Biochemist: The binder, an antibody Fv, covers two helical stretches and an adjoining loop on a polymerase nucleotidyl transferase domain-containing protein from the TACK group. Numbering runs sequentially along each chain.

Target: MVNYDYLIKDARMRQDVFKKLDKYLRIIKEVVRSIDPDAEVYLFGSVAENRYALSSDIDVLVITNADPGIVLEKLWRAGIGPPFEVHIRMPNELVYYERFSN

Starting design: VH: EVQLVQSGAEVKKPGSSVKVSCKASGGTFDDYAISWVRQAPGQGLEWMGGILPFNDKTNYAQKFQGRVTITADESTSTAYMELSSLRSEDTAVYYCARGLITDGDNLDSWGQGTLVTVSS VL: NFMLTQPHSVSESPGKTVTISCTRSSGSITSDDVYWYQQRPGSAPTTVIYKNNKRPSGVPDRFSGSIDSSSNSASLTISGLKTEDEADYYCQSVDSSSNNLVFGGGTKLTVL

What holds them together?

Structural biologist: The structures and outcomes here are all computed, not measured. Heavy-chain loops cover target Y24, I27 and A78 and hydrogen-bond to the target backbone. Around them, acidic binder residues pair with target K20, R26 and R77.

Biochemist: Heavy-chain N55, in CDR-H2, hydrogen-bonds to the backbone of target G79. Is N55Y expected to increase affinity?

Structural biologist: No; a large decrease is expected. The variant has no reliable modelled placement. A bulky ring probably cannot reproduce the short amide's bond to that loop.

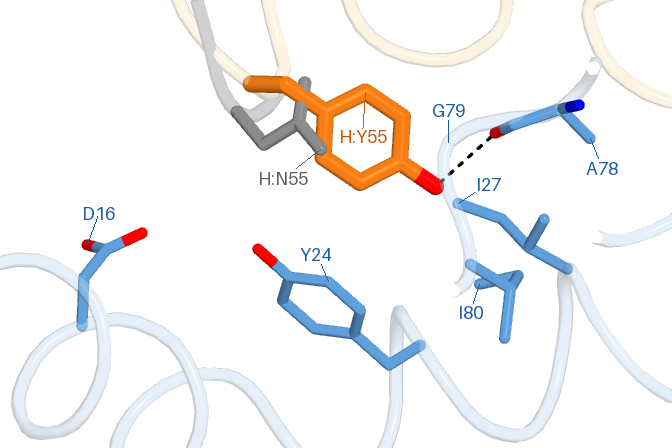
Heavy-chain N55Y near target A78 and G79, with the old side chain gray, the new one orange and target residues blue. The close-ups each come from a single predicted structure, whose polar contacts are dashed; the text goes by what most predictions agree on, which may be fewer bonds.

Biochemist: Heavy-chain D31, in CDR-H1, forms a salt bridge with target R26. True or false: D31W changes predicted binding very little.

Structural biologist: False; predicted binding deteriorates sharply. The new contacts are uncertain, but tryptophan lacks the charge that presumably anchors this loop to the arginine.

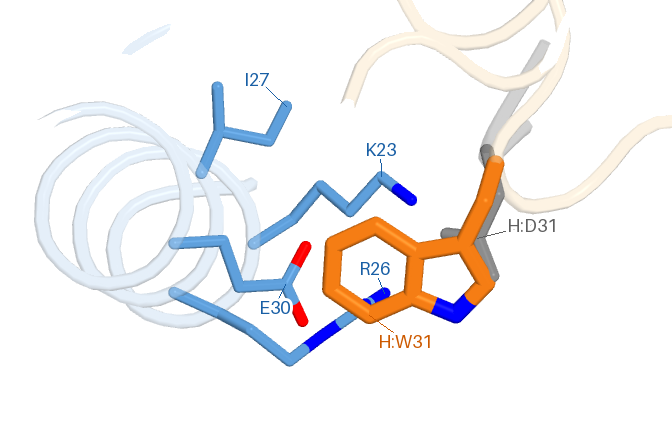
Heavy-chain D31W, overlaid on the earlier pose, near target R26 and E30.

Biochemist: Heavy-chain D30 grazes target K23. Heavy-chain F54, in CDR-H2, rests on target Y24 and I27, its backbone bonding to target K20. Does D30I with F54W hurt or help?

Structural biologist: It hurts badly in the prediction, leaving no trustworthy arrangement. The lost charge or the larger ring could be responsible.

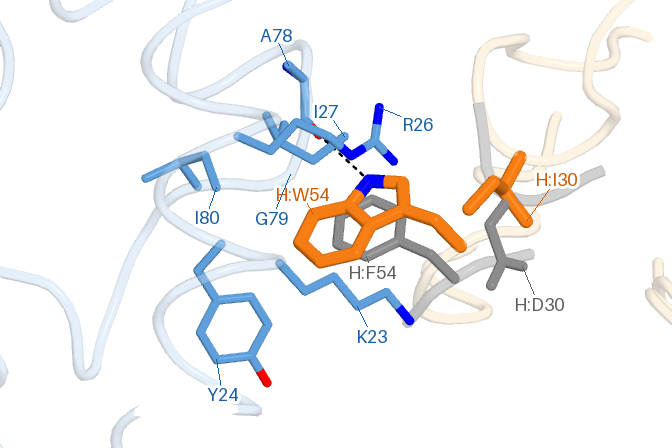
Heavy-chain D30I and F54W near target K23, Y24 and I27.

Biochemist: Hypothetically, would heavy-chain F54H with N55W, altering that ring and the bond to target G79, make binding worse or better?

Structural biologist: Far worse, as modelled, with no dependable contacts to inspect. A more polar ring may pack poorly and tryptophan may crowd the loop, but their effects aren't separated.

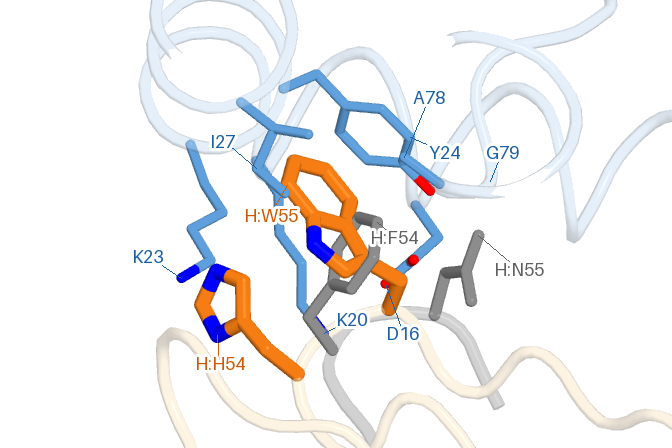
Heavy-chain F54H and N55W, overlaid on the earlier pose, near target Y24, I27 and G79.

Biochemist: Heavy-chain D105, in CDR-H3, pairs with target R77, as heavy-chain D31 does with target R26. Does D31W with D105Q weaken or strengthen the association?

Structural biologist: It greatly weakens the predicted association, and the placement is uncertain. Both charges go, but D31W was damaging alone, so I can't assign a cost to D105Q.

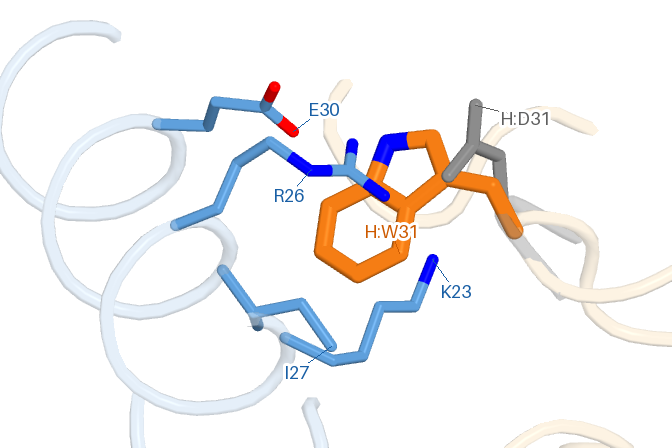
Heavy-chain D31W from the double variant, overlaid on the earlier pose, near target R26.

Biochemist: Is heavy-chain D31I, another replacement for target R26's partner, expected to raise affinity?

Structural biologist: No; a steep fall is expected, again without a clear pose. Two differently shaped hydrophobic residues fare poorly here, which points toward the missing carboxylate.

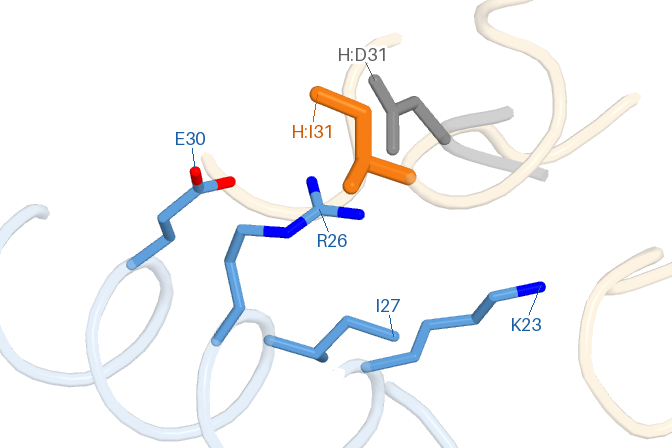
Heavy-chain D31I near target R26 and I27.

Biochemist: True or false: heavy-chain N55M, replacing the amide that bonds to target G79, makes little difference.

Structural biologist: False; computed binding deteriorates, though less than with tyrosine. The geometry is unresolved. Flexible methionine may be easier to accommodate, yet its side chain cannot donate a hydrogen bond.

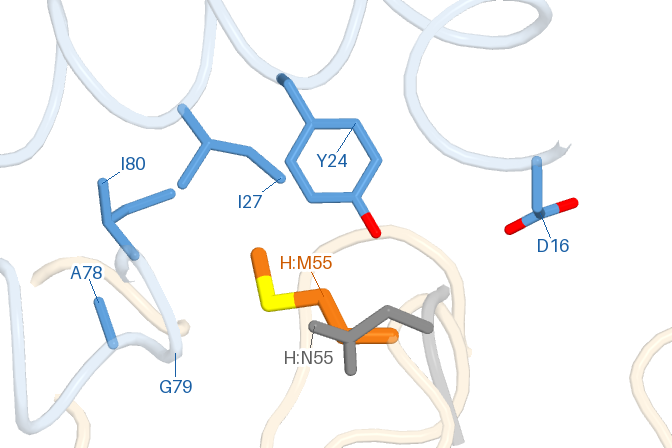
Heavy-chain N55M near target G79 and I80.

Biochemist: Say whether heavy-chain F54D, replacing the ring against target Y24 and I27, hurts or helps.

Structural biologist: It hurts predicted binding severely, and no convincing complex emerges. A short, charged side chain probably suits that hydrophobic patch poorly.

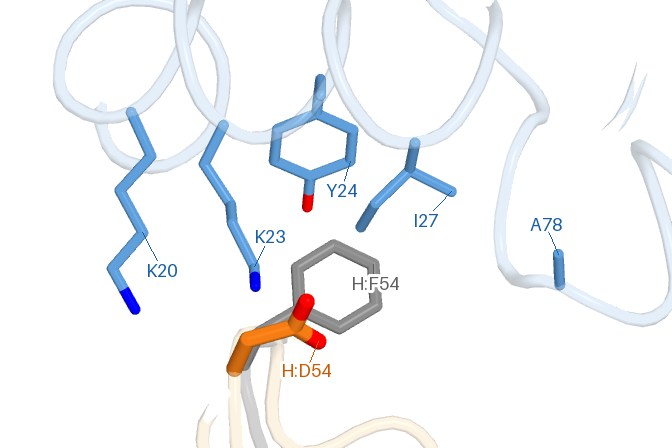
Heavy-chain F54D, overlaid on the earlier pose, near target Y24 and I27.

Biochemist: The working design is still the starting one. Would heavy-chain F54Y, on that same patch, make it worse or better?

Structural biologist: Better, by prediction, so this becomes the working design. Tyrosine keeps the old contacts, adds packing against target K23 and hydrogen-bonds to the backbone of target A78. Its hydroxyl likely supplies a polar anchor while the ring stays useful. Elsewhere, heavy-chain T102 reaches target S34, and light-chain S96 loses its bond to target E73.

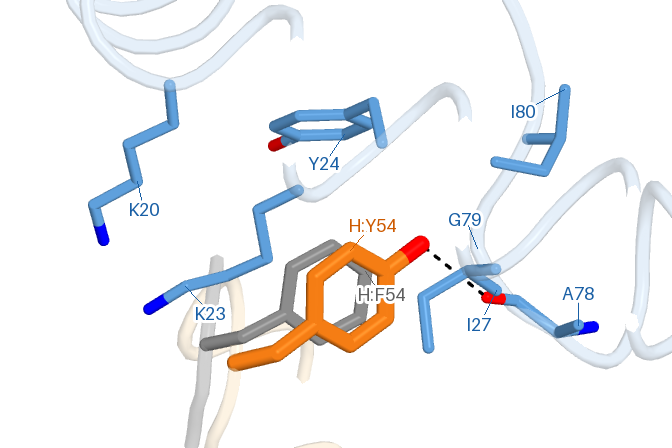
Heavy-chain F54Y near target K23, Y24, I27 and A78.

Biochemist: Heavy-chain T28, in CDR-H1, has no consistent target contact. Does T28D weaken or strengthen the association?

Structural biologist: It does neither appreciably in the prediction, so it isn't kept. The aspartate only brushes target R26, apparently too lightly to matter.

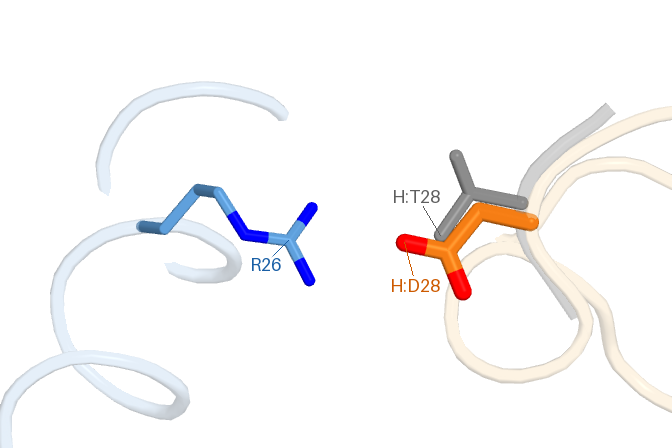
Heavy-chain T28D near target R26.

Biochemist: Heavy-chain G104, in CDR-H3, also lacks a lasting contact. Is G104L expected to increase affinity?

Structural biologist: Yes, an increase is expected, and it joins the working design. Leucine lies against target R77 and A78, plausibly filling space that glycine left empty. Heavy-chain K57 and E74 and light-chain N99 pick up polar contacts with target W76, K20 and R77, respectively. Meanwhile, heavy-chain I101 and T102 lose some packing, and light-chain D32 loses its salt bridge to target R77.

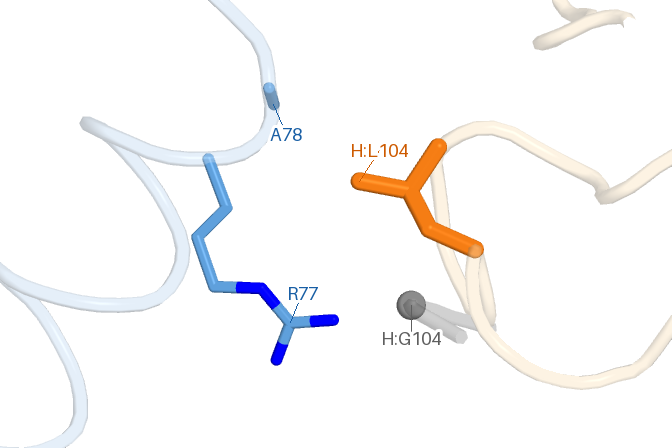
Heavy-chain G104L near target R77 and A78.

Biochemist: Heavy-chain T28 remains unengaged. True or false: on this working design, T28D changes binding very little.

Structural biologist: True, as computed, so threonine stays. The aspartate now forms a salt bridge with target R26, while light-chain N99 leaves target W76. Perhaps that arginine, already paired with heavy-chain D31, gains little from another partner.

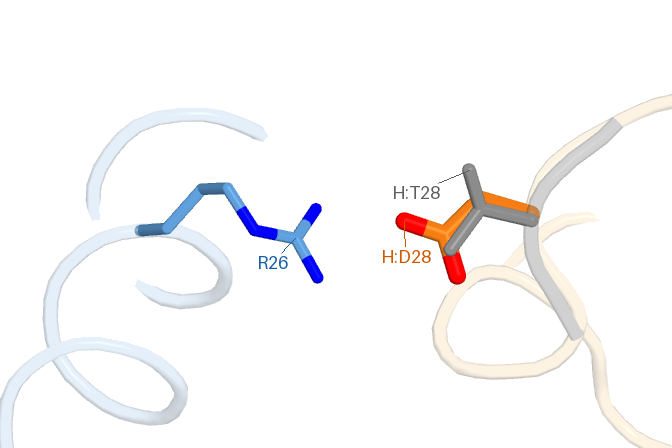
Heavy-chain T28D in this round's variant, near target R26.

Biochemist: Heavy-chain T102, in CDR-H3, sits against target E30 and S34. Does T102Y hurt or help?

Structural biologist: Neither, by prediction, and it isn't carried forward. Tyrosine additionally touches target V31, and heavy-chain I101 regains target I27, but light-chain N99 loses target W76. The site seems to tolerate bulk without rewarding it.

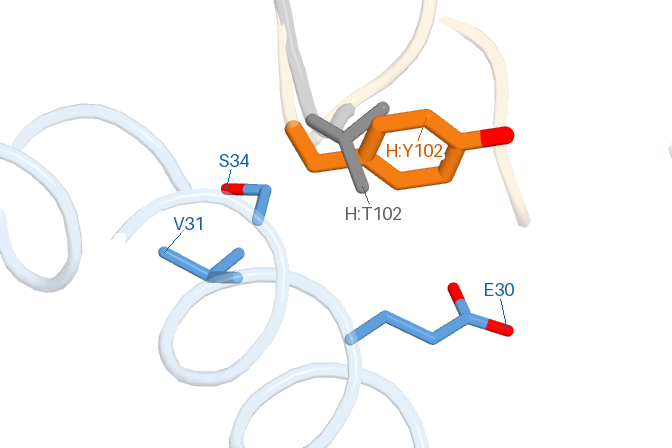
Heavy-chain T102Y near target E30, V31 and S34.

Biochemist: Heavy-chain D31 pairs with target R26 but lies near the like-charged target E30. Heavy-chain Y54 now bonds to the backbones of target A78 and G79. Would D31G with Y54V be worse or better?

Structural biologist: Far worse for predicted binding. Glycine makes no stable contact, although heavy-chain D30 takes over target R26. Valine still touches target Y24 and I27 but loses target K23 and both of those bonds. Heavy-chain N55 and K57 lose their bonds too. The polar network seems to unravel, though neither substitution can be singled out.

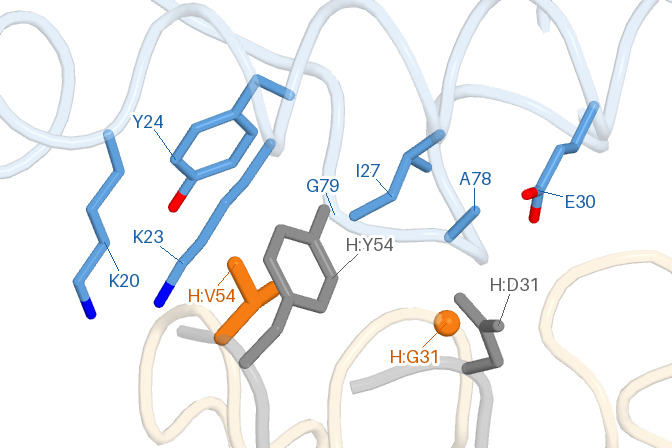
Heavy-chain D31G and Y54V near target Y24, E30, A78 and G79.

Biochemist: Does heavy-chain N55F, replacing the amide bonded to target G79, weaken or strengthen the association?

Structural biologist: It weakens the modelled association greatly, leaving the pose in doubt. As with tyrosine there, the likely problem is added bulk on top of a lost hydrogen bond.

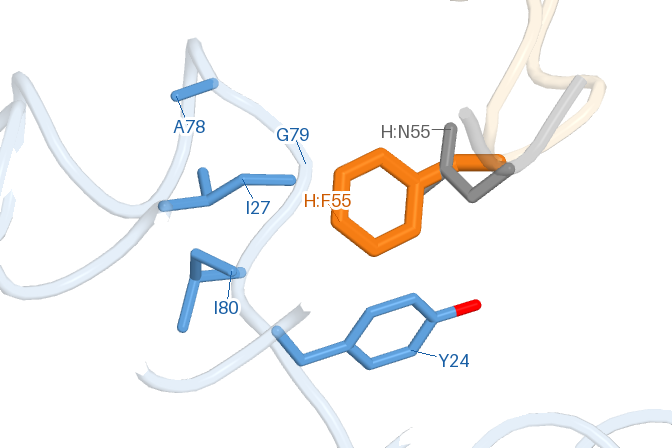
Heavy-chain N55F near target A78, G79 and I80.

Biochemist: Heavy-chain Y54F removes the hydroxyl facing target A78 and G79. Is affinity expected to rise?

Structural biologist: No; a decrease is expected, so tyrosine stays. Phenylalanine preserves the packing, but both bonds vanish, as does heavy-chain N55's bond to target G79. This suggests that the hydroxyl itself matters and may steady its neighbor.

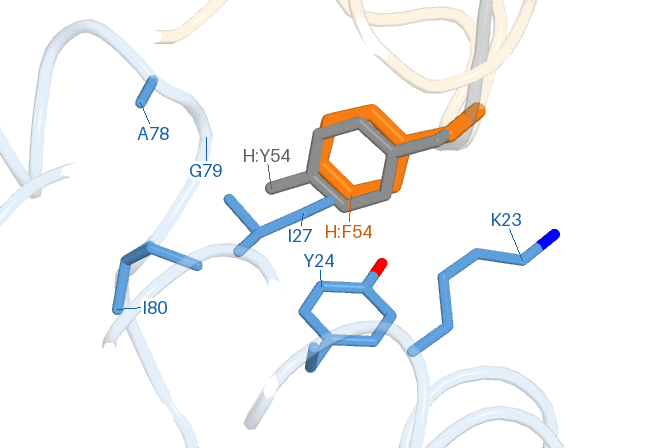
Heavy-chain Y54F near target Y24, A78 and G79.

Biochemist: Heavy-chain K57, in CDR-H2, bonds to the backbone of target W76, and heavy-chain T102 touches target E30 and S34. True or false: K57L with T102H changes little.

Structural biologist: False; predicted binding deteriorates. Histidine bonds to target E30 and keeps target S34, but leucine merely skims target G79, and heavy-chain N55 loses its bond. The weaker hold on the target backbone may be the cause, though this round doesn't isolate it.

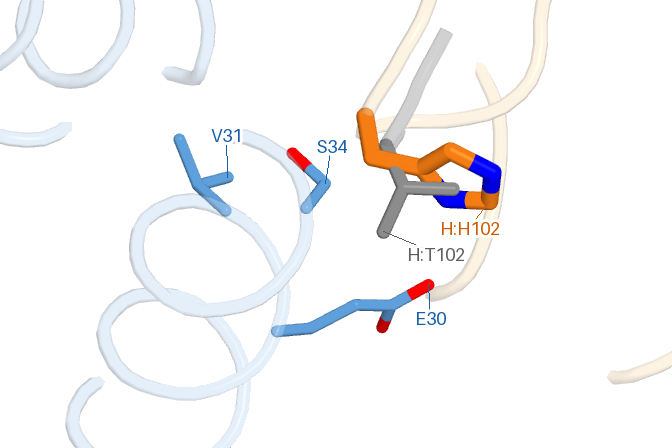
Heavy-chain T102H near target E30, V31 and S34.

Biochemist: Heavy-chain I101, in CDR-H3, rests on target A78, while light-chain V94, in CDR-L3, scarcely reaches target R77. Does I101L with V94W hurt or help?

Structural biologist: It helps predicted binding, and both are kept. Leucine spans target I27 and A78, and tryptophan lies against target R77. Together, their packing apparently outweighs losing heavy-chain E74's salt bridges to target K20 and K23 and light-chain N99's contact with target W76. Neither substitution can take the credit alone.

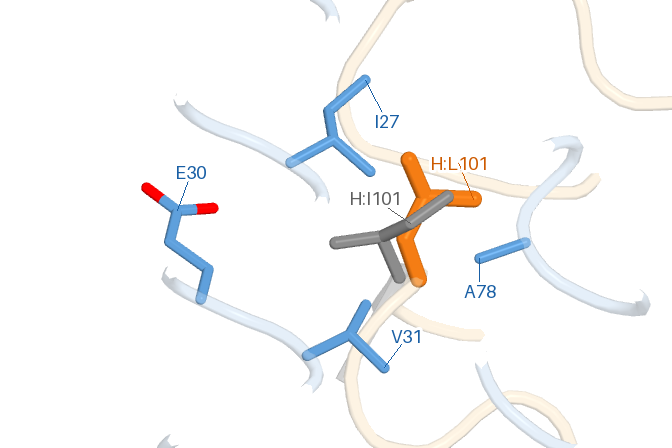
Heavy-chain I101L near target I27 and A78.

Biochemist: Which design comes out best overall?

Structural biologist: The one with heavy-chain F54Y, I101L and G104L plus light-chain V94W. It is predicted to bind far better than the start, with a confidently modelled interface.

Final design: VH: EVQLVQSGAEVKKPGSSVKVSCKASGGTFDDYAISWVRQAPGQGLEWMGGILPYNDKTNYAQKFQGRVTITADESTSTAYMELSSLRSEDTAVYYCARGLLTDLDNLDSWGQGTLVTVSS VL: NFMLTQPHSVSESPGKTVTISCTRSSGSITSDDVYWYQQRPGSAPTTVIYKNNKRPSGVPDRFSGSIDSSSNSASLTISGLKTEDEADYYCQSWDSSSNNLVFGGGTKLTVL

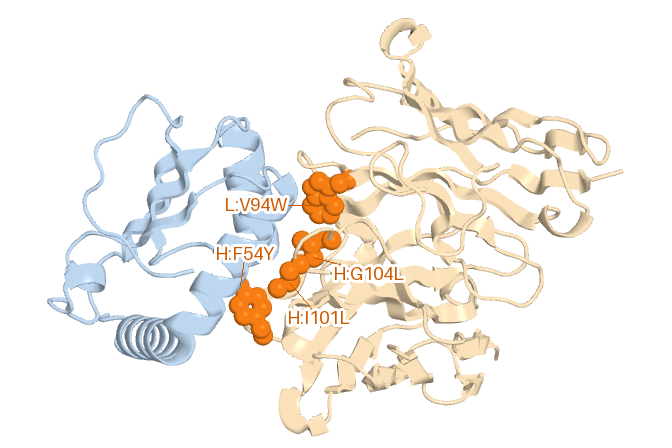
The whole final complex, with the target pale blue, the binder pale orange and side chains that differ from the start as orange spheres.

Biochemist: So what does this target want from a binder?

Structural biologist: The predictions favor tyrosine at heavy-chain 54, covering target Y24 and I27 while bonding to the backbone of target A78 and G79. Heavy-chain N55 and, less certainly, K57 extend that backbone grip. They also favor aspartate at heavy-chain 31 for target R26, and packing around target R77 and A78 from heavy-chain L104 and the pairing of heavy-chain L101 with light-chain W94. Heavy-chain D105 retains its salt bridge to target R77, though its separate value is unknown.

Extra charge at heavy-chain 28 or bulk at heavy-chain 102 brings little computed benefit. The predictions argue against hydrophobic replacements at heavy-chain 31 or 55, and against giving up either the ring or the hydroxyl at heavy-chain 54.